Substitutions in an antibody Fv modelled against archaeal ribosomal protein uS19

Target, small ribosomal subunit protein uS19 from Archaea (possibly a single domain of it): MAVKKTTFKGKTLEELNALSLEEFAGLATASARRTIKRGNYRFKNFLKQFRKHDWKKPMRTHTRDMVILPEMVGKTFEIYNGKEWFKFTVALPMLGHRLGEYSHTTKSVRHSGPGIGATRGSKSVELK

Starting Fv: VH: QVQLQESGPGLVKPSQTLSLTCSFSGFSFIKGNIEIGWIRQPSGKGLEWLAYIYYKGKTDYNPSLKSRLTISKDTSKNQVSLKITSVTAADTAVYFCARTIYSVIMYWGQGTLVTVSS VL: DIQMTQSTSSLSASVGDRVTITCRASQRNDSPVAWYQQKPGKAVKLLIYYNDELESGVPSRFSGSGSGTDYTLTISSLQQEDFATYFCQQRHLGIDTFGQGTKLEIK

The predicted pose of the binder on its target:
Amino acid sequence: MAVKKTTFKGKTLEELNALSLEEFAGLATASARRTIKRGNYRFKNFLKQFRKHDWKKPMRTHTRDMVILPEMVGKTFEIYNGKEWFKFTVALPMLGHRLGEYSHTTKSVRHSGPGIGATRGSKSVELK
Amino acid sequence: QVQLQESGPGLVKPSQTLSLTCSFSGFSFIKGNIEIGWIRQPSGKGLEWLAYIYYKGKTDYNPSLKSRLTISKDTSKNQVSLKITSVTAADTAVYFCARTIYSVIMYWGQGTLVTVSS
Amino acid sequence: DIQMTQSTSSLSASVGDRVTITCRASQRNDSPVAWYQQKPGKAVKLLIYYNDELESGVPSRFSGSGSGTDYTLTISSLQQEDFATYFCQQRHLGIDTFGQGTKLEIK
């Protein structure tokens, strides 16, 4: 079998869209699943802001431990990394991970050259 | 199976309001990351996005046309409608209904031609 | 706003050729690109989404690549049915923009 696409758990977009939040949590890591099932104030507040946000601008957030949900794919965030706001767009391989994982704690300089292991949505990011 | 069917007036006079309806079937527009919207193609030209509406009613518009556009939905009829006010010859185009999943345009209707002419 | 530019408006090739169609975003960004096929009298068809993901039912001779500003659609061995116009598209900060299209003509 050839190398699988970078889609989440082999799901097509249609299949991914059909998942409830509970079903998605069942496919995520134990850590991410616990965060989703608790549904604490930080989680609920983030989702409230997310769902009303005007996507003509990136969404700014300090919620680095927020789990990346399917509805967030393709949306651009600015995550505070302790010094400044880091902008990135959520990609499919990021599902189930946390926002803070993709907001580099050190300032990254992107040259005109190709990406690297922690690249910006490239397949070479080695998401399995 | 997902189906999208555009319905429009065919001919509209300048300065009038163009009204389009997309009737859809084969999917649920009550959850998930689905938008339904409109894209147009003037004769011999490229594609231009107009508007999207989410299942919960949030709307997004092409900023260059926003003042003239209104998108709405009627979930009881499985319909999404677009109005374009104060039309001119520049609004002559084939109008496509489209359905997105996670911001990807997965399905397109066949399109309906609208001509703006006196 | 991002503009998507397909610098080649028309391209001629023979059956069996490897064909590459390019698309450039006006500003570097990490928003994903999709590719669509339009044939006269047919509904527009999604080929590639999220830069390089092949849509279900699309032949494996189609592939996508790119990041940042430069994106490509490749047809590894051109077939008669691939005669069409191809569009790239990106949604960035809530705005969908399309390339102007590349018409692929078979010699």
């Amino acid at each position: 079998m050839a190398v699988k696409k970078t889609t989440f758990k082999g799901k097509t977009l249609e299949e991914l869209n059909a998942l409830s939040l509970e079903e998605f949590a069942g496919l995520a890591t134990a850590s991410a699943r616990r965060t989703i099932k608790r549904g604490n104030y930080r989680f609920k507040n983030f989702l409230k802001q997310f769902r009303k946000h005007d996507w003509k601008k990136p969404m700014r957030t300090h919620t680095r431990d927020m789990v990346i949900l399917p509805e967030m794919v393709g949306k651009t965030f600015e995550i505070y990394n302790g010094k400044e706001w880091f902008k990135f767009t959520v990609a499919l391989p990021m599902l189930g991970h946390r926002l803070g994982e993709y907001s580099h704690t050190t300032k990254s300089v992107r040259h005109s050259g190709p990406g690297i292991g922690a690249t910006r949505g490239s397949k070479s990011v080695e998401l399995k | 199976q997902v189906q999208l069917q555009e319905s429009g007036p065919g001919l509209v006079k300048p300065s009038q309001t163009l009204s389009l309806t997309c009737s859809f079937s084969g999917f649920s527009f009550i959850k998930g990351n689905i938008e339904i919207g409109w894209i147009r193609q003037p004769s011999g030209k490229g594609l231009e996005w107009l508007a999207y509406i989410y299942y919960k009613g949030k709307t997004d518009y092409n900023p260059s046309l926003k003042s003239r556009l209104t998108i709405s939905k009627d979930t009881s009829k499985n319909q999404v409608s677009l109005k374009i006010t104060s039309v001119t010859a520049a609004d002559t185009a084939v109008y496509f209904c489209a359905r997105t999943i996670y911001s990807v345009i997965m399905y397109w209707g066949q399109g309906t031609l609208v001509t703006v002419s006196s | 706003d991002i503009q998507m530019t397909q610098s080649t408006s028309s391209l001629s090739a023979s059956v069996g050729d490897r064909v590459t169609i390019t698309c450039r975003a006006s500003q570097r960004n990490d928003s994903p690109v999709a590719w669509y096929q339009q044939k006269p009298g047919k509904a527009v068809k999604l080929l590639i989404y999220y830069n390089d993901e092949l849509e279900s039912g699309v032949p494996s001779r189609f592939s996508g690549s790119g990041s940042g500003t430069d994106y490509t659609l490749t047809i590894s061995s051109l077939q008669q049915e691939d005669f069409a116009t191809y569009f790239c598209q990106q949604r960035h900060l809530g705005i969908d923009t399309f390339g102007q299209g590349t018409k692929l003509e078979i010699k």

The site had a helical face around target residues L13, E14 and N17, with P70 and E71 nearby, a strand from K87 to V90 leading into A91 and L92, and a largely charged loop from H53 to P58. Below, antibody residues carry HC (heavy chain) or LC (light chain), and unprefixed residues belong to the target. Numbering is sequential along each chain. Initially, CDR-H3 covered the helical face, CDR-L1 met the strand, CDR-L2 lay against V73 and L92, and CDR-H2 and CDR-L3 reached the loop.

All structures were predicted, and all binding outcomes came from scoring their interfaces, with nothing measured. Each round started from the best design so far, called the template, and was compared with it.

Round 1 tested LC Y49->I, at a framework tyrosine that rested against L13. Predicted affinity fell, and the starting design remained the template. The isoleucine still touched L13 and also reached T6, but the pose shifted. The broad aromatic ring may have seated the Fv better than a shorter, branched side chain, despite the added contact.

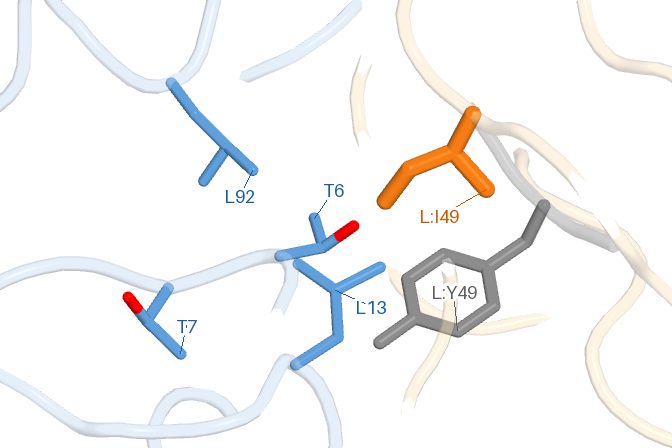
LC Y49->I near T6, T7, L13 and L92, with the old side chain in gray, the new one in orange and target residues in blue. Each close-up shows one of several predicted models, with close polar atoms joined by dashes; a bond that most other predictions lack is treated as absent in the text.

Round 2 combined HC Y102->F + HC M106->E + LC D30->E. In CDR-H3, HC Y102 lay among L13, L16, N17, P70 and E71, hydrogen bonding to the backbones of L16 and N17, while HC M106 touched L13. In CDR-L1, LC D30 contacted F88 and hydrogen bonded to T89. The set was predicted to weaken binding greatly and was discarded. No reliable pose emerged. Losing the tyrosine hydroxyl and putting a charge beside hydrophobic L13 were both plausible costs, but the three effects could not be separated.

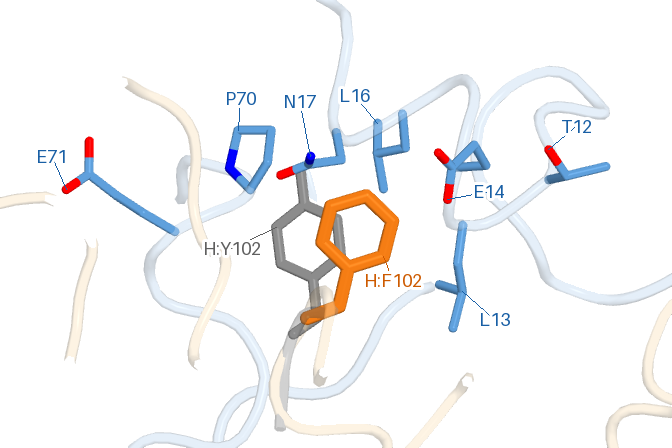
HC Y102->F, overlaid on the template's pose, among L13, L16, N17, P70 and E71.

Round 3 paired HC Y102->F + LC L93->Q, altering the same tyrosine and a CDR-L3 leucine that lay against K56, K57 and P58. This variant was far inferior by the score, so the template stood. The Fv could not be placed with confidence. Phenylalanine cannot form side-chain hydrogen bonds to the target backbone, and its presence in both this round and the last suggested a role for the hydroxyl. However, polar glutamine may also have been a poor partner for proline and the lysine stems.

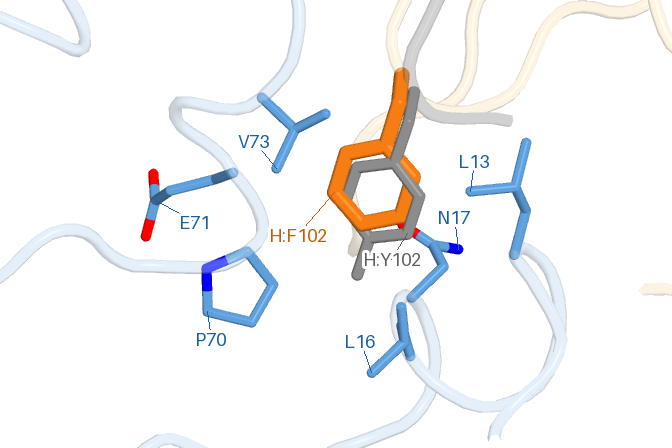
HC Y102->F with L13, L16, N17, P70, E71 and V73.

Round 4 introduced LC P32->Y + LC E53->I. The CDR-L1 proline only grazed T89, and the CDR-L2 glutamate had marginal contact with K5, T6 and T7. Predicted affinity rose, and both substitutions entered the template. LC Y32 hydrogen bonded to the T89 backbone and lay against T89 and A91, while LC I53 brushed T6, T7 and L92. Nearby, LC D30 gained a salt bridge with K87 and bonded to T89 through its own backbone, giving up F88 and its bond to the T89 backbone. LC Y50 gained A91, and HC Y102 lost E71. Fuller engagement of the strand was a likely explanation, although neither substitution was tested alone.

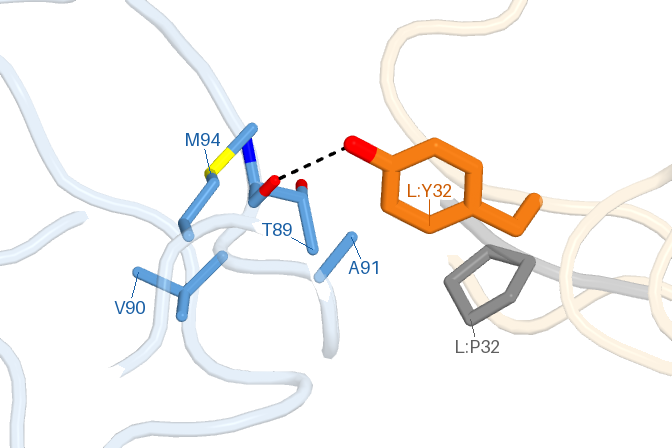
LC P32->Y beside T89, V90, A91 and M94.

Round 5 made the single substitution HC I101->L, where CDR-H3 touched L13, E14 and N17. It was predicted to strengthen binding and was carried forward. Leucine kept the same partners in a shifted pose, and HC Y102 lost its hydrogen bond to the L16 backbone. These contacts did not explain the gain, though branching farther from the main chain may have fitted the helix more comfortably.

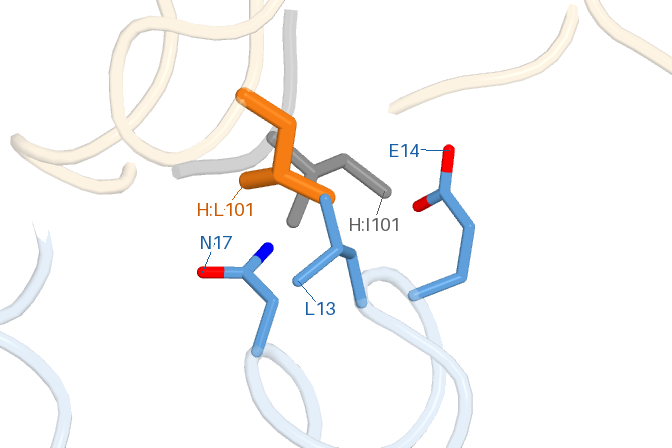
HC I101->L against L13, E14 and N17.

Round 6 examined LC N51->A, at a CDR-L2 position without persistent target contact. Predicted affinity fell sharply, and the asparagine was retained. The complex could not be modelled reliably, and no lost direct contact accounted for the result. Asparagine often stabilizes turns through local hydrogen bonds, so it may have helped position LC Y50 and its neighbours.

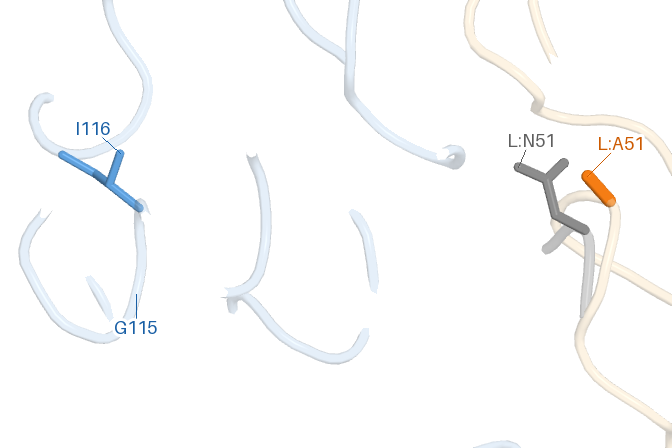
LC N51->A with G115 and I116.

Round 7 applied HC L101->Y + LC R28->F + LC D30->H. HC L101 sat against L13, E14 and N17, LC R28 had no regular partner, and LC D30 held the K87 salt bridge and a main-chain hydrogen bond to T89. The combination was predicted to diminish binding severely and was dropped. With the pose uncertain, the cause could only be inferred: tyrosine might have crowded the helix, and histidine would have removed the negative charge facing K87.

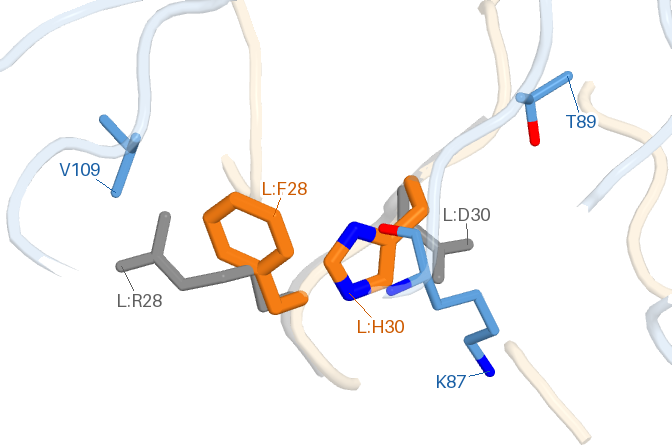
LC D30->H + LC R28->F, overlaid on the template's pose, with K87, T89 and V109.

Round 8 tested LC L93->I alone, at the leucine touching K56, K57 and P58. By the score it was much inferior, and leucine stayed. Isoleucine reached the same residues in an altered pose, so the contacts gave no clear explanation. Branching next to the backbone may have disturbed CDR-L3. As at HC position 101, the two isomers were not interchangeable in the predictions.

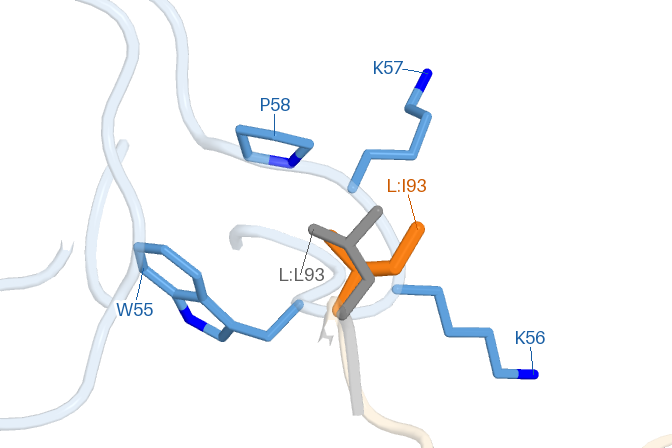
LC L93->I beside W55, K56, K57 and P58.

Round 9 brought together HC K31->V + LC Y32->F + LC Y49->S. HC K31, in CDR-H1, hydrogen bonded to the N17 backbone, LC Y32 bonded to the T89 backbone and touched A91, and LC Y49 contacted L13. A large fall in predicted affinity left the template unchanged. No dependable pose was obtained. The first two substitutions removed hydrogen-bonding groups and the third removed a ring from beside L13, any of which could have contributed.

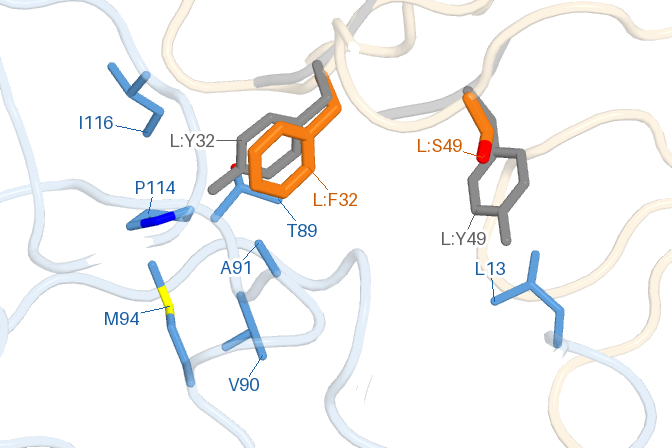
LC Y32->F + LC Y49->S, overlaid on the template's pose, near L13, T89, A91 and P114.

Round 10 comprised HC G32->I + LC N29->T + LC D30->E. Neither the CDR-H1 glycine nor the CDR-L1 asparagine touched the target consistently, whereas LC D30 engaged K87 and T89. The set was predicted to boost binding and became the template. HC I32 now reached R51, while LC T29 still lacked a stable partner. LC E30 kept the main-chain hydrogen bond to T89 and lay across T76, K87 and F88, without the salt bridge. As the pose moved, LC L93 lost K56 and K57, and HC D60 approached the like-charged D54. Added packing at R51 and along the strand may have outweighed these costs, but no single substitution could be credited.

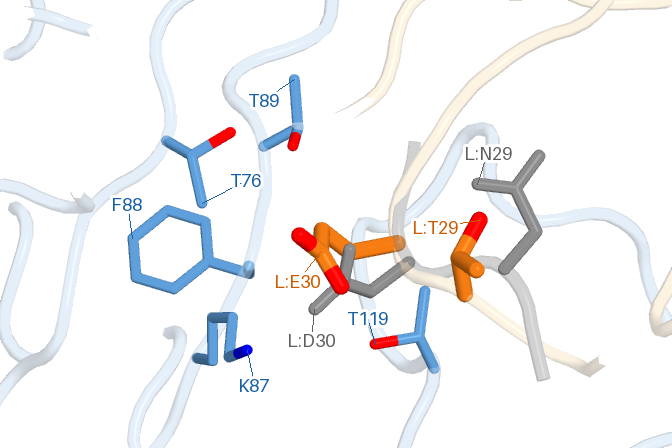
LC D30->E + LC N29->T with T76, K87, F88 and T89.

Round 11 tested HC T100->S + HC Y102->Q + LC E30->D. HC T100, in CDR-H3, had no lasting contact. HC Y102 touched L13, L16, N17, P70 and V73 and bonded to the N17 backbone, while LC E30 spanned T76, K87 and F88. Binding was predicted to weaken markedly, and the variant was set aside. In a shifted pose, HC Q102 touched E71 and hydrogen bonded to N17 and the backbones of P70 and V73. LC D30 restored the K87 salt bridge, and HC S100 remained unengaged. HC Y107 gained E14 and LC Y50 exchanged A91 for L13, but HC N33 lost its packing against E71 and HC V104 lost L13. The new polar bonds apparently did not make up for the lost packing, although the other two substitutions could have shared responsibility with the glutamine.

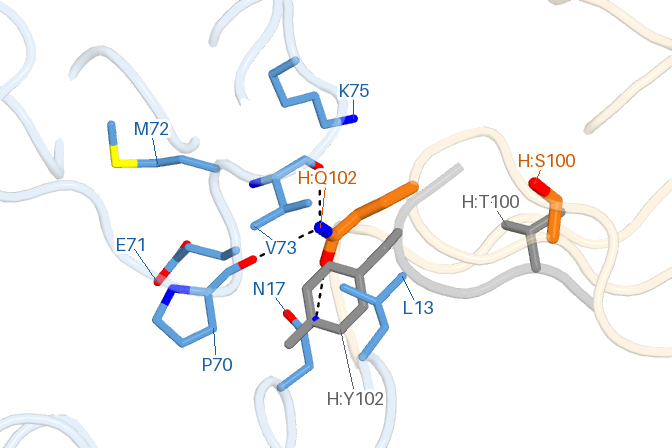
HC Y102->Q + HC T100->S with L13, N17, P70, E71 and V73.

Round 12 made LC E55->Q, at a CDR-L2 residue with no consistent target partner. Predicted affinity was essentially unchanged, and the template was kept. Glutamine likewise stayed out of contact, while LC Y50 lost A91 and LC I53 lost L92. The charge at this position seemed to matter little.

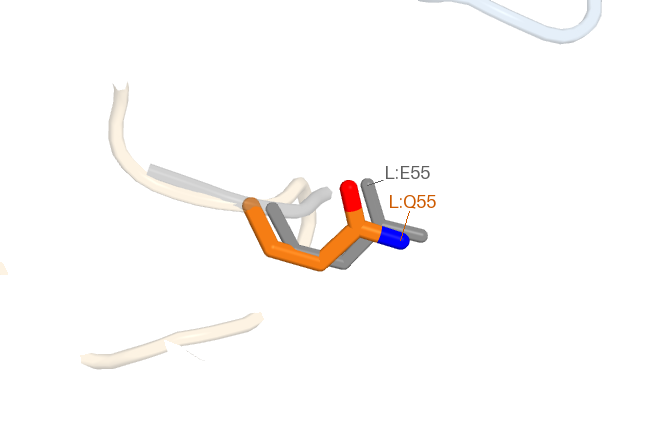
LC E55->Q, with no target residue near enough to be drawn.

Round 13 examined HC S103->F, at a CDR-H3 serine that lightly brushed G74 and K75. The substitution was predicted to diminish binding greatly and was not adopted. Modelling gave no trustworthy pose. There may have been too little room for a phenyl ring, and accommodating one could have displaced the adjacent HC Y102.

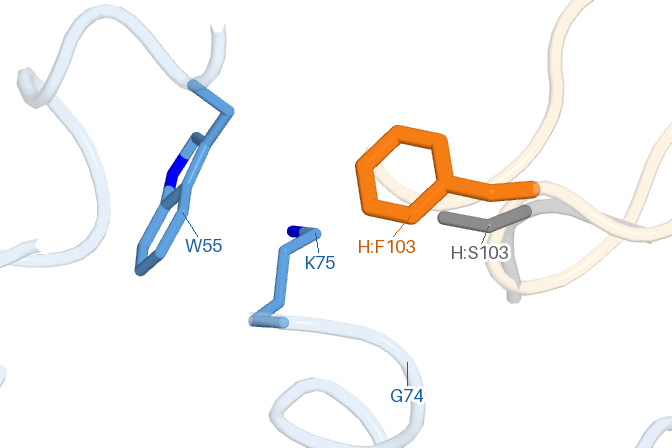
HC S103->F near W55, G74 and K75.

Round 14 combined HC N33->Y + LC Y32->E + LC L93->I. HC N33, in CDR-H1, touched E71 and bonded to its backbone. LC Y32 bonded to the T89 backbone and covered T89, A91 and P114, and LC L93 touched P58. Predicted affinity fell steeply, and none of the three was kept. The binding mode was unresolved. LC L93->I had already been unfavorable alone on an earlier template, and extra bulk at E71 or a charge in place of the LC Y32 ring may have added to that cost.

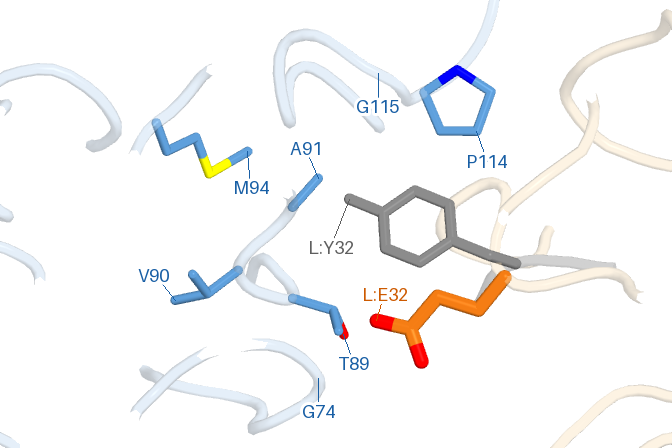
LC Y32->E, overlaid on the template's pose, with T89, V90, A91 and P114.

Round 15 introduced HC D60->W + LC Y32->I + LC Y49->V. HC D60, in CDR-H2, formed a salt bridge with K56 while lying close to D54. LC Y32 engaged T89, A91 and P114, and LC Y49 touched L13. The result was far inferior by the score, and the template stood. No pose could be assigned confidently. Any relief of repulsion from D54 was presumably outweighed by losing the salt bridge, the two tyrosine rings or both.

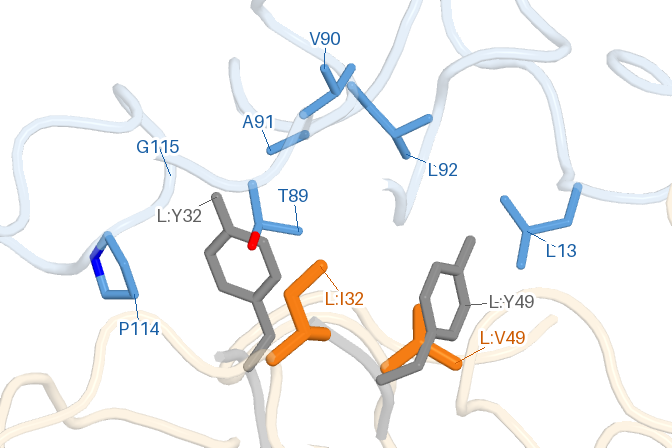
LC Y32->I + LC Y49->V, overlaid on the template's pose, near L13, T89, A91, L92 and P114.

The best design overall came from round 10 and carried HC G32->I + HC I101->L + LC N29->T + LC D30->E + LC P32->Y + LC E53->I. It was far superior to the starting Fv by the score, and its interface was predicted with confidence.

Final Fv: VH: QVQLQESGPGLVKPSQTLSLTCSFSGFSFIKINIEIGWIRQPSGKGLEWLAYIYYKGKTDYNPSLKSRLTISKDTSKNQVSLKITSVTAADTAVYFCARTLYSVIMYWGQGTLVTVSS VL: DIQMTQSTSSLSASVGDRVTITCRASQRTESYVAWYQQKPGKAVKLLIYYNDILESGVPSRFSGSGSGTDYTLTISSLQQEDFATYFCQQRHLGIDTFGQGTKLEIK

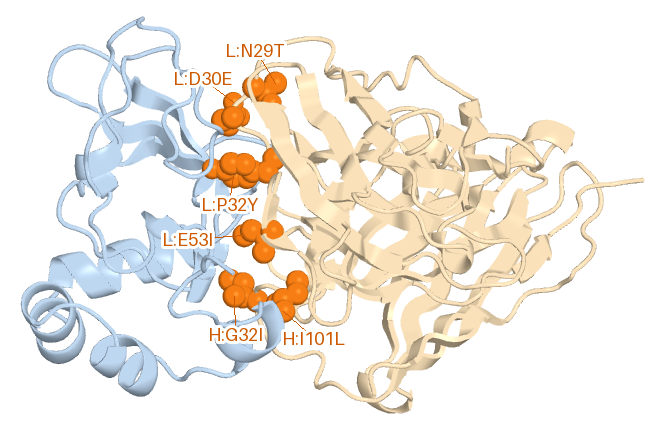
The whole final complex, with the target in pale blue, the Fv in pale orange and side chains that differ from the start as orange spheres.

On the helical face, the predictions favored hydrophobic cover for L13 from HC L101, HC Y102, HC V104, HC M106 and LC Y49. Single substitutions supported leucine over isoleucine at HC position 101 and tyrosine over isoleucine at LC position 49. Polar contacts bordered this patch, with HC R99 pairing with E14, HC K31 bonding to the N17 backbone and HC N33 to the E71 backbone. Tyrosines that combined packing with a bond to the target backbone appeared to suit both HC position 102 and LC position 32, although these were only changed alongside other residues.

Around the strand, the favored design used the longer acid LC E30 against T76, K87 and F88, with LC Y50 and LC I53 covering L92. Toward the charged loop, it placed HC I32 on R51 and LC L93 on P58, and matched charges through HC K58 with D54 and HC D60 with K56. The predictions disfavored a bulky ring at HC position 103, isoleucine at LC position 93, alanine in place of the non-contacting LC N51, and every variant that replaced an interface tyrosine, even when new hydrogen bonds formed.